Side-chain replacements in a minibinder against a bacterial 3D domain-containing protein

The starting design is a 64-residue minibinder with two helices: WDIRYYYEPDDDDDEAFQILLAKQDKAWQQFQKATTPEERAAIEKQQAELQKLFAELRKAKRRQ

Its target is a bacterial 3D domain-containing protein: MDIVAALTITMTVFFYAPEAGGINGDLIMADGTEARIGYCSCGPRYPFGTVFELLVDMRPFGMPQTYECRDRGGKIGNYTLDLVIRTGDLKEDLRIAREWGKRRVAVRVWQNWEHYVAGQAERDASPSATEEGGYAPALPHR

The predicted pose of the binder on its target:
Amino acid sequence: MDIVAALTITMTVFFYAPEAGGINGDLIMADGTEARIGYCSCGPRYPFGTVFELLVDMRPFGMPQTYECRDRGGKIGNYTLDLVIRTGDLKEDLRIAREWGKRRVAVRVWQNWEHYVAGQAERDASPSATEEGGYAPALPHR
Amino acid sequence: WDIRYYYEPDDDDDEAFQILLAKQDKAWQQFQKATTPEERAAIEKQQAELQKLFAELRKAKRRQ
């Protein structure tokens, strides 16, 4: 098996706050699991379990770099992602979602968590080959 | 109520972005059909160049 290299694509990425939009439809993902940070909605092209690694640094938002697709949305196509924000504080959820807004970012698409973990192990074993390509922030201008 | 409804991809897309998405879609489909490491690497190289174009388009839009 040689699929350690995942394809990187540009996607349009949003956050959504399931606690703001309703109870049953927004709180339960299409696969029956409860919505939580680290899950997302993705287009029908991607099976549930597909892992999306955002290549922009998410640490300023306090959010993870990886999101597992477990839901669909009527407006979610093959190049859009809707990331769950659910911190337990709805005002904070909405603040983060608004600050993020709509962003077009490079995303690495992994078949599942096993594929992602294998790819991370490959990257760690060869840091000079894949270093600088992750979510390291660009240096500010001087 | 969902901030997503104010930022639908169709509402915010321009012709340049749509052209790049179409090229990306072809690369994605080719990648899914690829059966050898050489085929995948070639598609990854093409996609890396396309990602540079997406990045340039983002920079141009932010300056506008």

On the binder's first helix, W28 lies against target L7, R45, Y46 and V109, while D25 forms a salt bridge with target R45 and hydrogen bonds to Y79. Binder Q24, with Q47 and Q51 on the second helix, hydrogen bonds to the backbone of the target strand running from L7 to T10. All structures and changes in binding described here are computed, and none is confirmed by measurement. Each step modifies the running best, initially this design.

Step 1. Are R4Y, Y7E and W28Q predicted to let the binder engage the target more strongly?

Result: No, less strongly. Binder W28 gives up a broad ring that touched four target residues, and loop residue Y7 one that met target F14 and K102; R4 had no stable partner. Lost aromatic packing is a plausible cause, but the variant cannot be placed reliably.

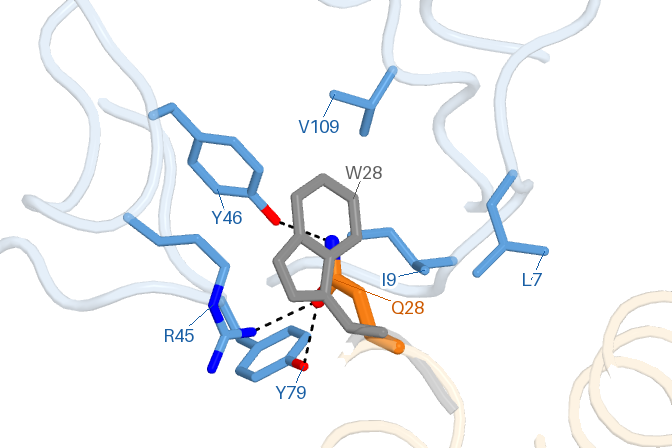
W28Q, with the old side chain gray, the new one orange and target residues including L7, R45, Y46 and V109 blue. The close-ups each come from a single predicted structure, whose polar contacts are dashed; a bond that most other predictions lack is treated as absent in the text.

Step 2. Is the Y5T, Q51V variant predicted to bind worse than the running best?

Result: Yes, worse. Binder Y5 had no lasting contact, and valine cannot make the hydrogen bonds that Q51 offered target T10. With no dependable pose, the cause stays open.

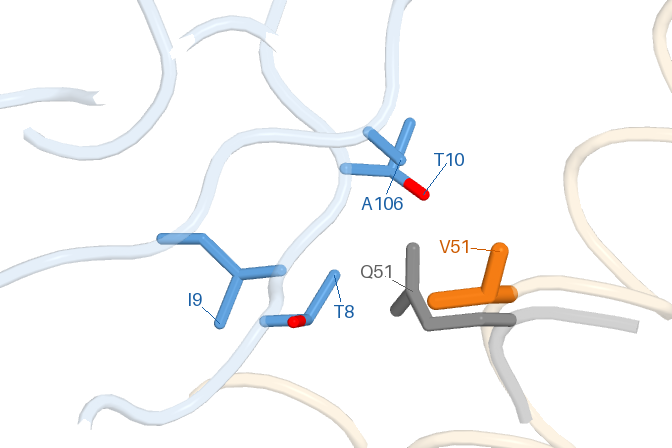
Q51V beside target T8, I9, T10 and A106.

Step 3. Are W1Y, Y5T and Y6E expected to enhance or reduce affinity?

Result: They are expected to enhance it, and are carried forward. None of these loop positions held the target before. Now binder Y1 rests on target A20 and L94 and makes a backbone hydrogen bond with A17, while binder E6 pairs with target R98. T5 stays free, but binder residues 2 to 4 gain contacts, suggesting that anchoring the loop helps.

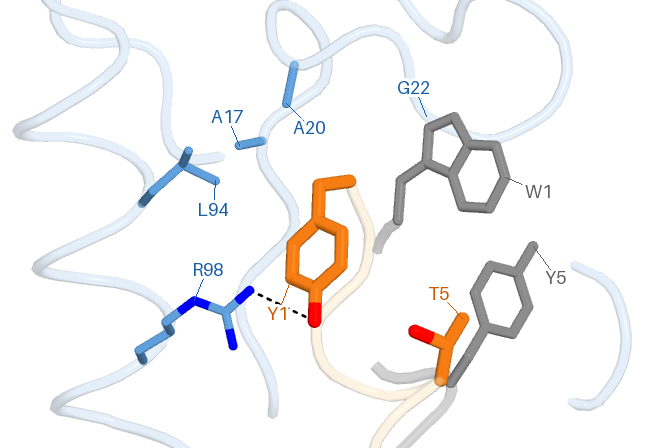
W1Y and Y5T near target A17, A20 and L94, with the old binder laid onto the new pose.

Step 4. Will T36S, R40A and Q51V make the modelled binding stronger?

Result: Yes, far stronger, and all three are kept. Binder V51 trades hydrogen bonds to target T10 for packing against T8, I9 and A106, a patch suited to a small nonpolar side chain. Binder S36 and A40 only graze the target's N-terminal loop. Elsewhere, binder F17 and L20 meet target T10 and binder E44 meets target L7, while residues 2 to 4 of the binder lose their recent contacts. Q51V was also in the step 2 loss, so its value may depend on its companions.

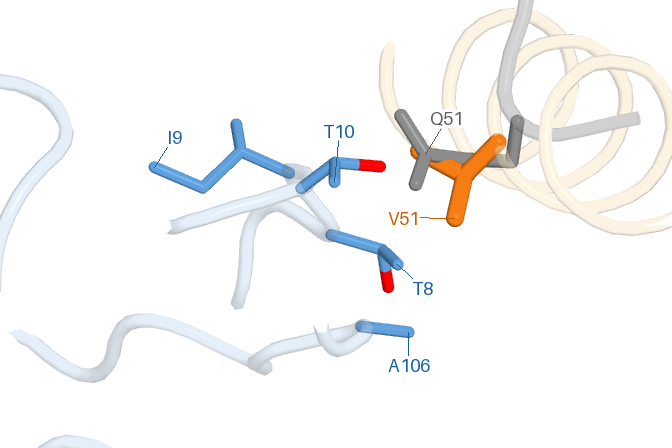
Q51V among target T8, I9, T10 and A106.

Step 5. Is the E8G, F31E variant computed to bind worse than the running best?

Result: Yes, far worse, and its placement is uncertain. Binder F31, on the first helix, covered target A5, A6 and L7, a nonpolar surface likely to disfavor glutamate. Binder E8 bonded to target K102 through its backbone, which glycine retains but may loosen.

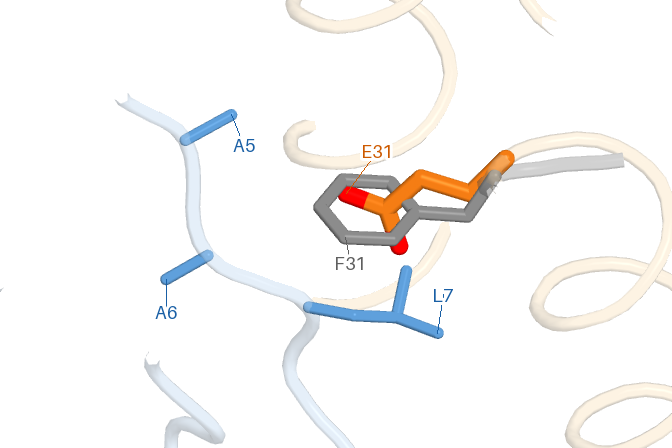
F31E laid onto the earlier pose, beside target A5, A6 and L7.

Step 6. Are D11Y, A34Y and A40F expected to raise or lower affinity?

Result: They are expected to lower it greatly. Binder F40 packs against target I3 and A5, but Y34 only brushes target I3 and Y11 finds no steady partner. The binder shifts, and its E44 loses contacts with target L7 and the T8 backbone. The added bulk may disturb how the helices sit.

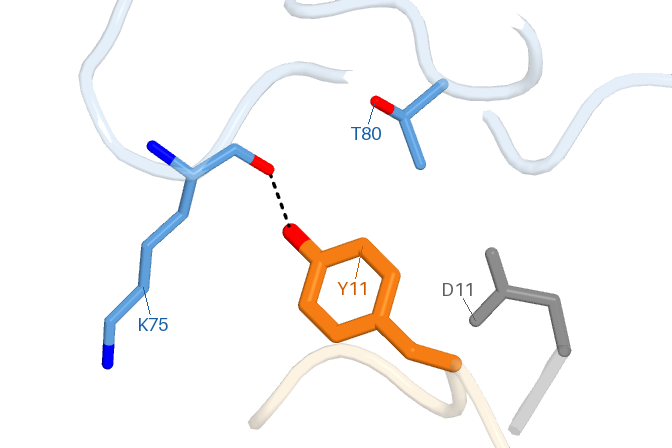
D11Y with target K75 and T80, the old binder laid onto the new pose.

Step 7. Are L21F, F31Y and E44D predicted to make the binder hold more strongly?

Result: No, far less strongly. Binder F21 still meets target Y79, and Y31 even adds a hydrogen bond to the target's A5 backbone. The shorter D44 keeps its bonds to target T8 but no longer packs there, and binder F17, L20 and V51 lose contacts along the same strand. That thinner packing may outweigh the new bond.

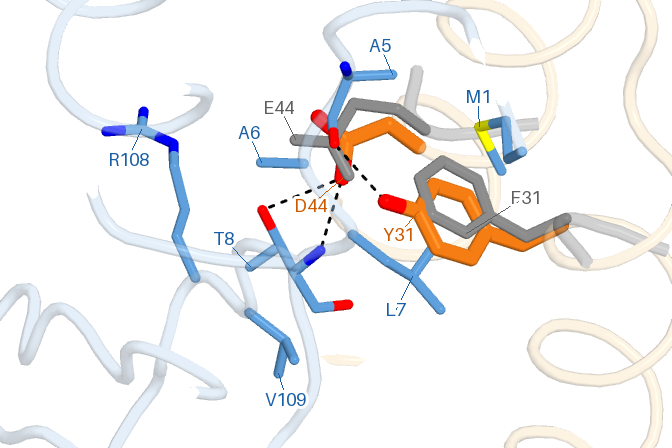
F31Y and E44D near target M1, A5, A6, L7 and T8.

Step 8. Is the W28M, E44Y, V51Q variant predicted to be a poorer binder than the running best?

Result: Yes, much poorer, with no trustworthy pose. The binder loses the W28 ring over target L7 and Y46, the E44 carboxylate at target T8, and the compact V51 beside target I9 and A106. Any of these could matter.

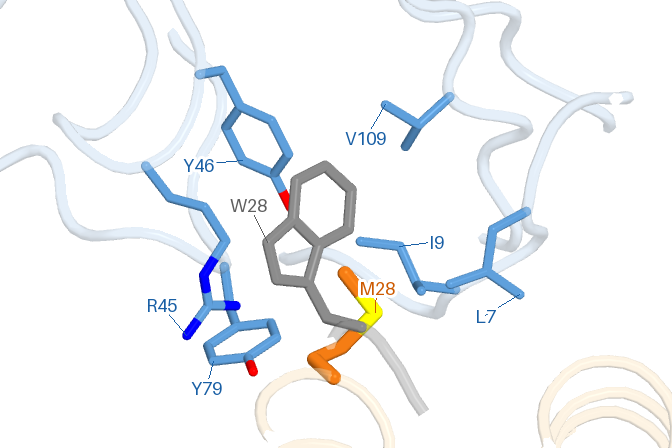
W28M among target L7, R45, Y46 and V109.

Step 9. Are E8D, A34R and E44K expected to be affinity-enhancing or affinity-reducing?

Result: They are expected to be sharply reducing. Lysine cannot accept hydrogen bonds as binder E44 could at target T8. A34R puts another positive charge near target M1 and I3, while E8D shortens a loop side chain. No reliable structure emerges to show which is responsible.

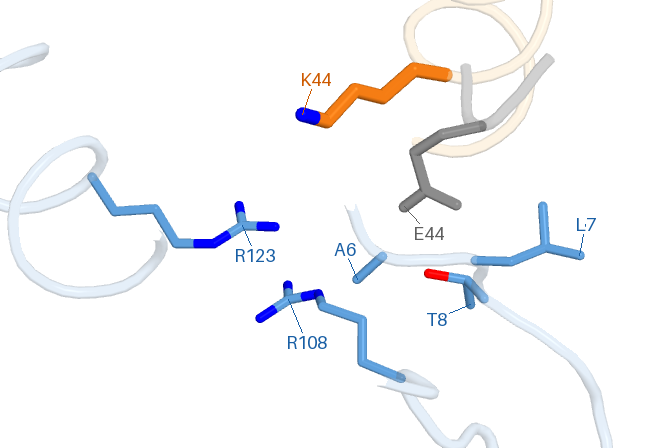
E44K laid onto the earlier pose, near target L7, T8, R108 and R123.

Step 10. Will R4F, Q24F and R58L strengthen the computed binding?

Result: No, it is far weaker, and the pose is unresolved. Phenylalanine cannot reproduce the hydrogen bond from binder Q24 to the target's T10 backbone, which may contribute. R58L removes a like charge near target R104, but also replaces a side chain that packed there. Binder R4 had no regular contact to lose.

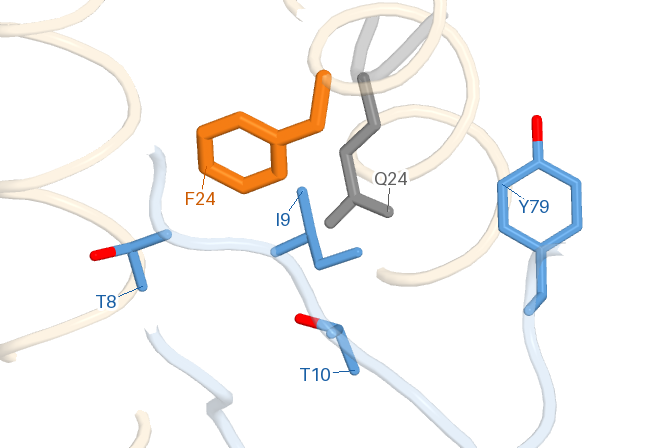
Q24F beside target I9, T10 and Y79.

Step 11. Is the F17L, F54M variant modelled as worse at binding than the running best?

Result: Yes, far worse. Both binder rings, one on each helix, lay against target T10, and F17 also met target R104. L17 loses touch, M54 scarcely reaches T10, and in the shifted pose binder E44 loses its bonds to target T8. Nonpolar character alone seems insufficient for this pair.

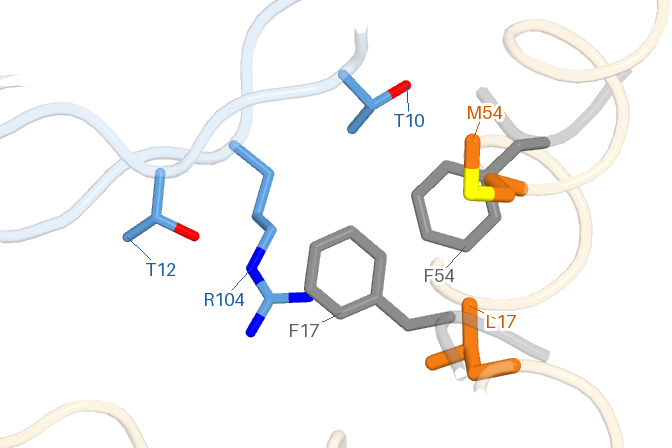
F17L and F54M near target T10, T12 and R104.

Step 12. Are P37K and A48I expected to enhance or reduce affinity?

Result: They are expected to enhance it, and both join the running best. At the start of the second helix, K37 keeps proline's contact with target I3 and adds a salt bridge to target E122. Binder I48 packs against target T8, which alanine hardly reached. Either the charge pair or the fuller packing could supply the gain.

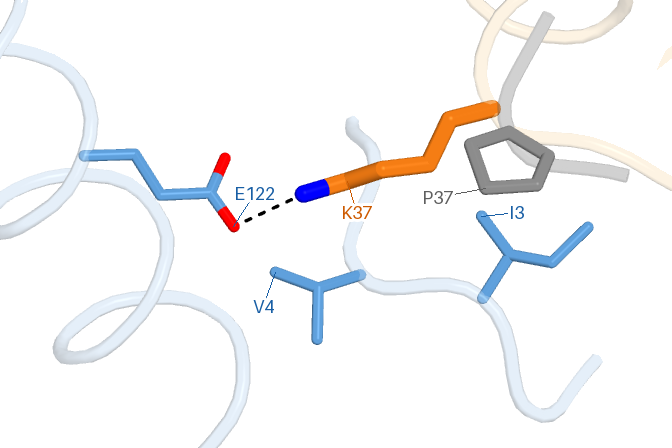
P37K with target I3, V4 and E122.

Step 13. Are L21E, A27S and E44R predicted to let the binder engage more strongly?

Result: No, far less strongly, and no clear pose is found. L21E puts a charge where leucine lay on target Y79, A27S adds polarity near target L7, and E44R reverses the charge facing target T8. Polar groups may suit the first two sites poorly.

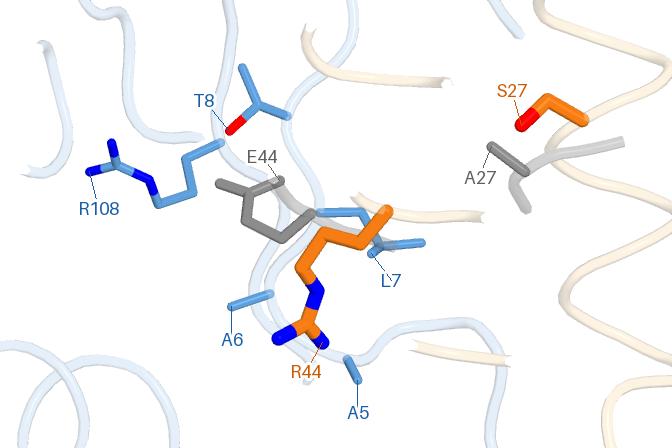
E44R and A27S near target L7, T8 and R108.

Step 14. Is the Q24F, K37L, E44D variant predicted to bind worse than the running best?

Result: Yes, worse. Binder F24 adds contact with target L7 but forfeits the bond to the T10 backbone. Binder L37 loses the salt bridge to target E122, and D44 again stops packing against target T8. The new nonpolar contact apparently fails to repay these losses.

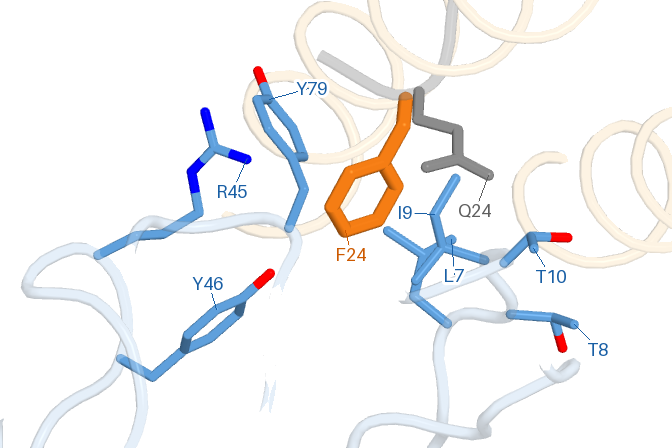
Q24F among target L7, I9, T10 and Y79.

Step 15. Are L21Y and A27L expected to raise or lower affinity?

Result: They are expected to lower it greatly. Locally little changes: binder Y21 still meets target Y79, and L27 only skims target L7. Yet the binder moves, parting its L20 from target T10, K37 from target I3 and V51 from target I9. Larger side chains on the first helix may push it out of position.

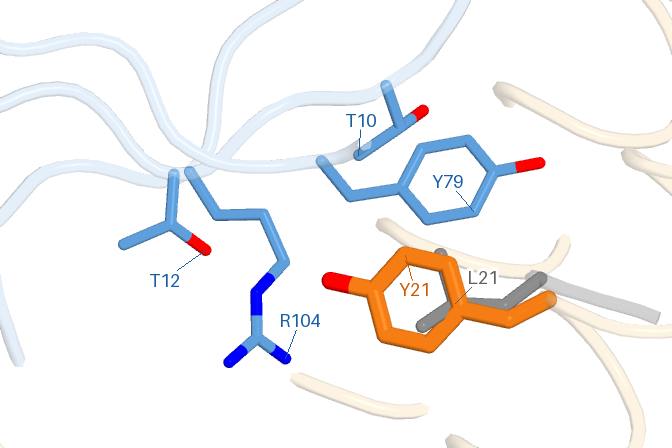
L21Y near target T10, T12, Y79 and R104.

Step 16. Will Q24R, D25S and E44R give stronger predicted binding?

Result: No, far weaker. Serine cannot keep the salt bridge from binder D25 to target R45, and arginines replace two residues that bonded to the target strand at T10 and T8. Repulsion from target R45 is plausible, though the variant has no reliable placement.

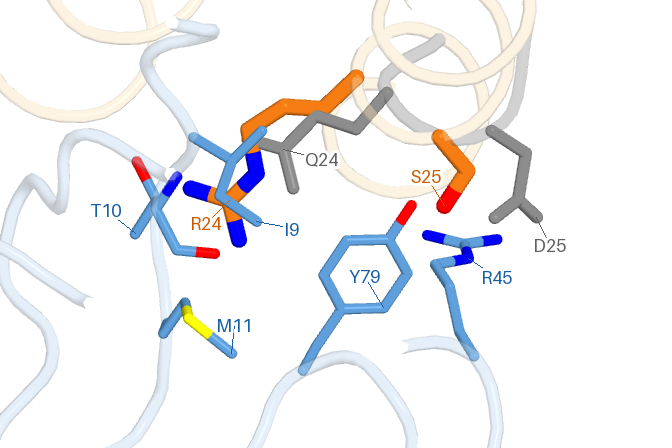
Q24R and D25S laid onto the earlier pose, near target T10, R45 and Y79.

Step 17. Is the P9A, E44V, Q47A variant computed to bind worse than the running best?

Result: No, they are comparable, and the running best stays. Binder A9 lets go of target K102. V44 and A47 lose the hydrogen bonds to target T8 but still lie against L7, while binder Q24 and K37 gain bonds elsewhere. The T8 bonds therefore appear replaceable.

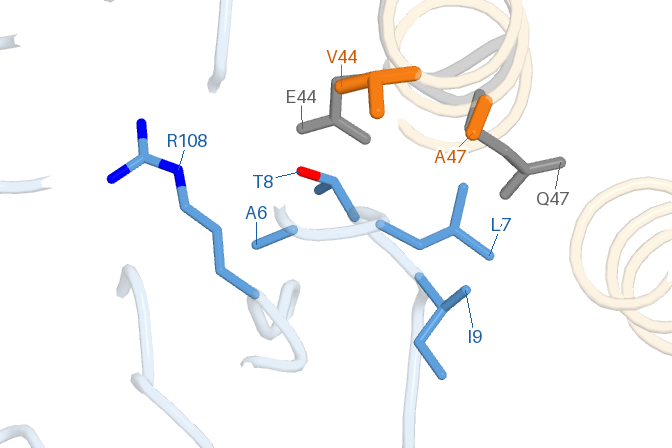
E44V and Q47A beside target L7, T8 and I9.

Step 18. Are Y7E and I43V expected to be affinity-enhancing or affinity-reducing?

Result: They are expected to be neither, and are not kept. Binder Y7 only grazed target K102 and E7 has no steady partner, while position 43 brushes target L7 either way. Both seem peripheral, although binder W28 loses touch with target V109.

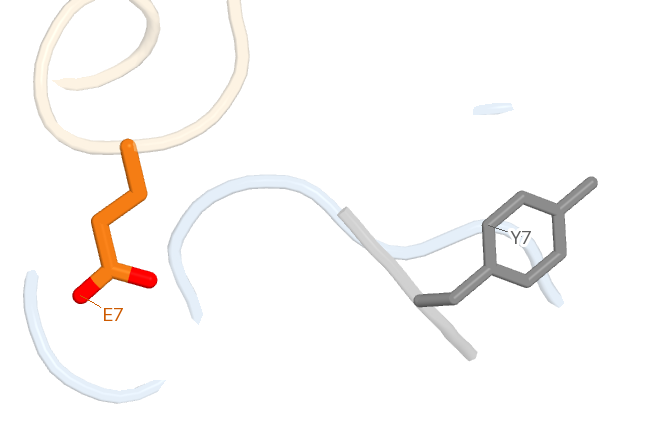
Y7E with the old binder laid onto the new pose and no target residue close enough to draw.

The overall best combines steps 3, 4 and 12 and is predicted, with a confidently modelled interface, to bind far better than the start: YDIRTEYEPDDDDDEAFQILLAKQDKAWQQFQKATSKEEAAAIEKQQIELVKLFAELRKAKRRQ

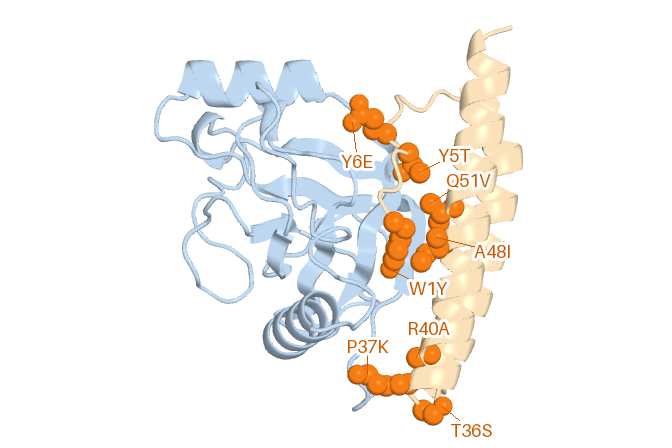
The final complex, with the target pale blue, the binder pale orange and side chains that differ from the start as orange spheres.

The predictions favor close packing along the target strand from L7 to T10. On the binder's first helix, that means aromatic W28 and F31 around target L7, leucines at 20 and 21 against target T10 and Y79, and F17 against target R104. On the second, branched nonpolar I48 and V51 cover target T8, with V51 also reaching I9 and A106. Favored polar residues have specific partners: binder Q24 bonds to the target's T10 backbone, and binder D14, D25 and K37 pair with target R104, R45 and E122 respectively. Binder position 44 accepts glutamate or, in one combination, valine.

The predictions disfavor variants that remove the binder's rings at 28, 31 or the 17 and 54 pair, replace Q24, add bulk at 21, 27, 34 or 40, or put aspartate, tyrosine or a positive charge at 44. Because the replacements come in groups, each of these preferences is an inference. A new local contact is worth weighing against what the rest of the interface loses.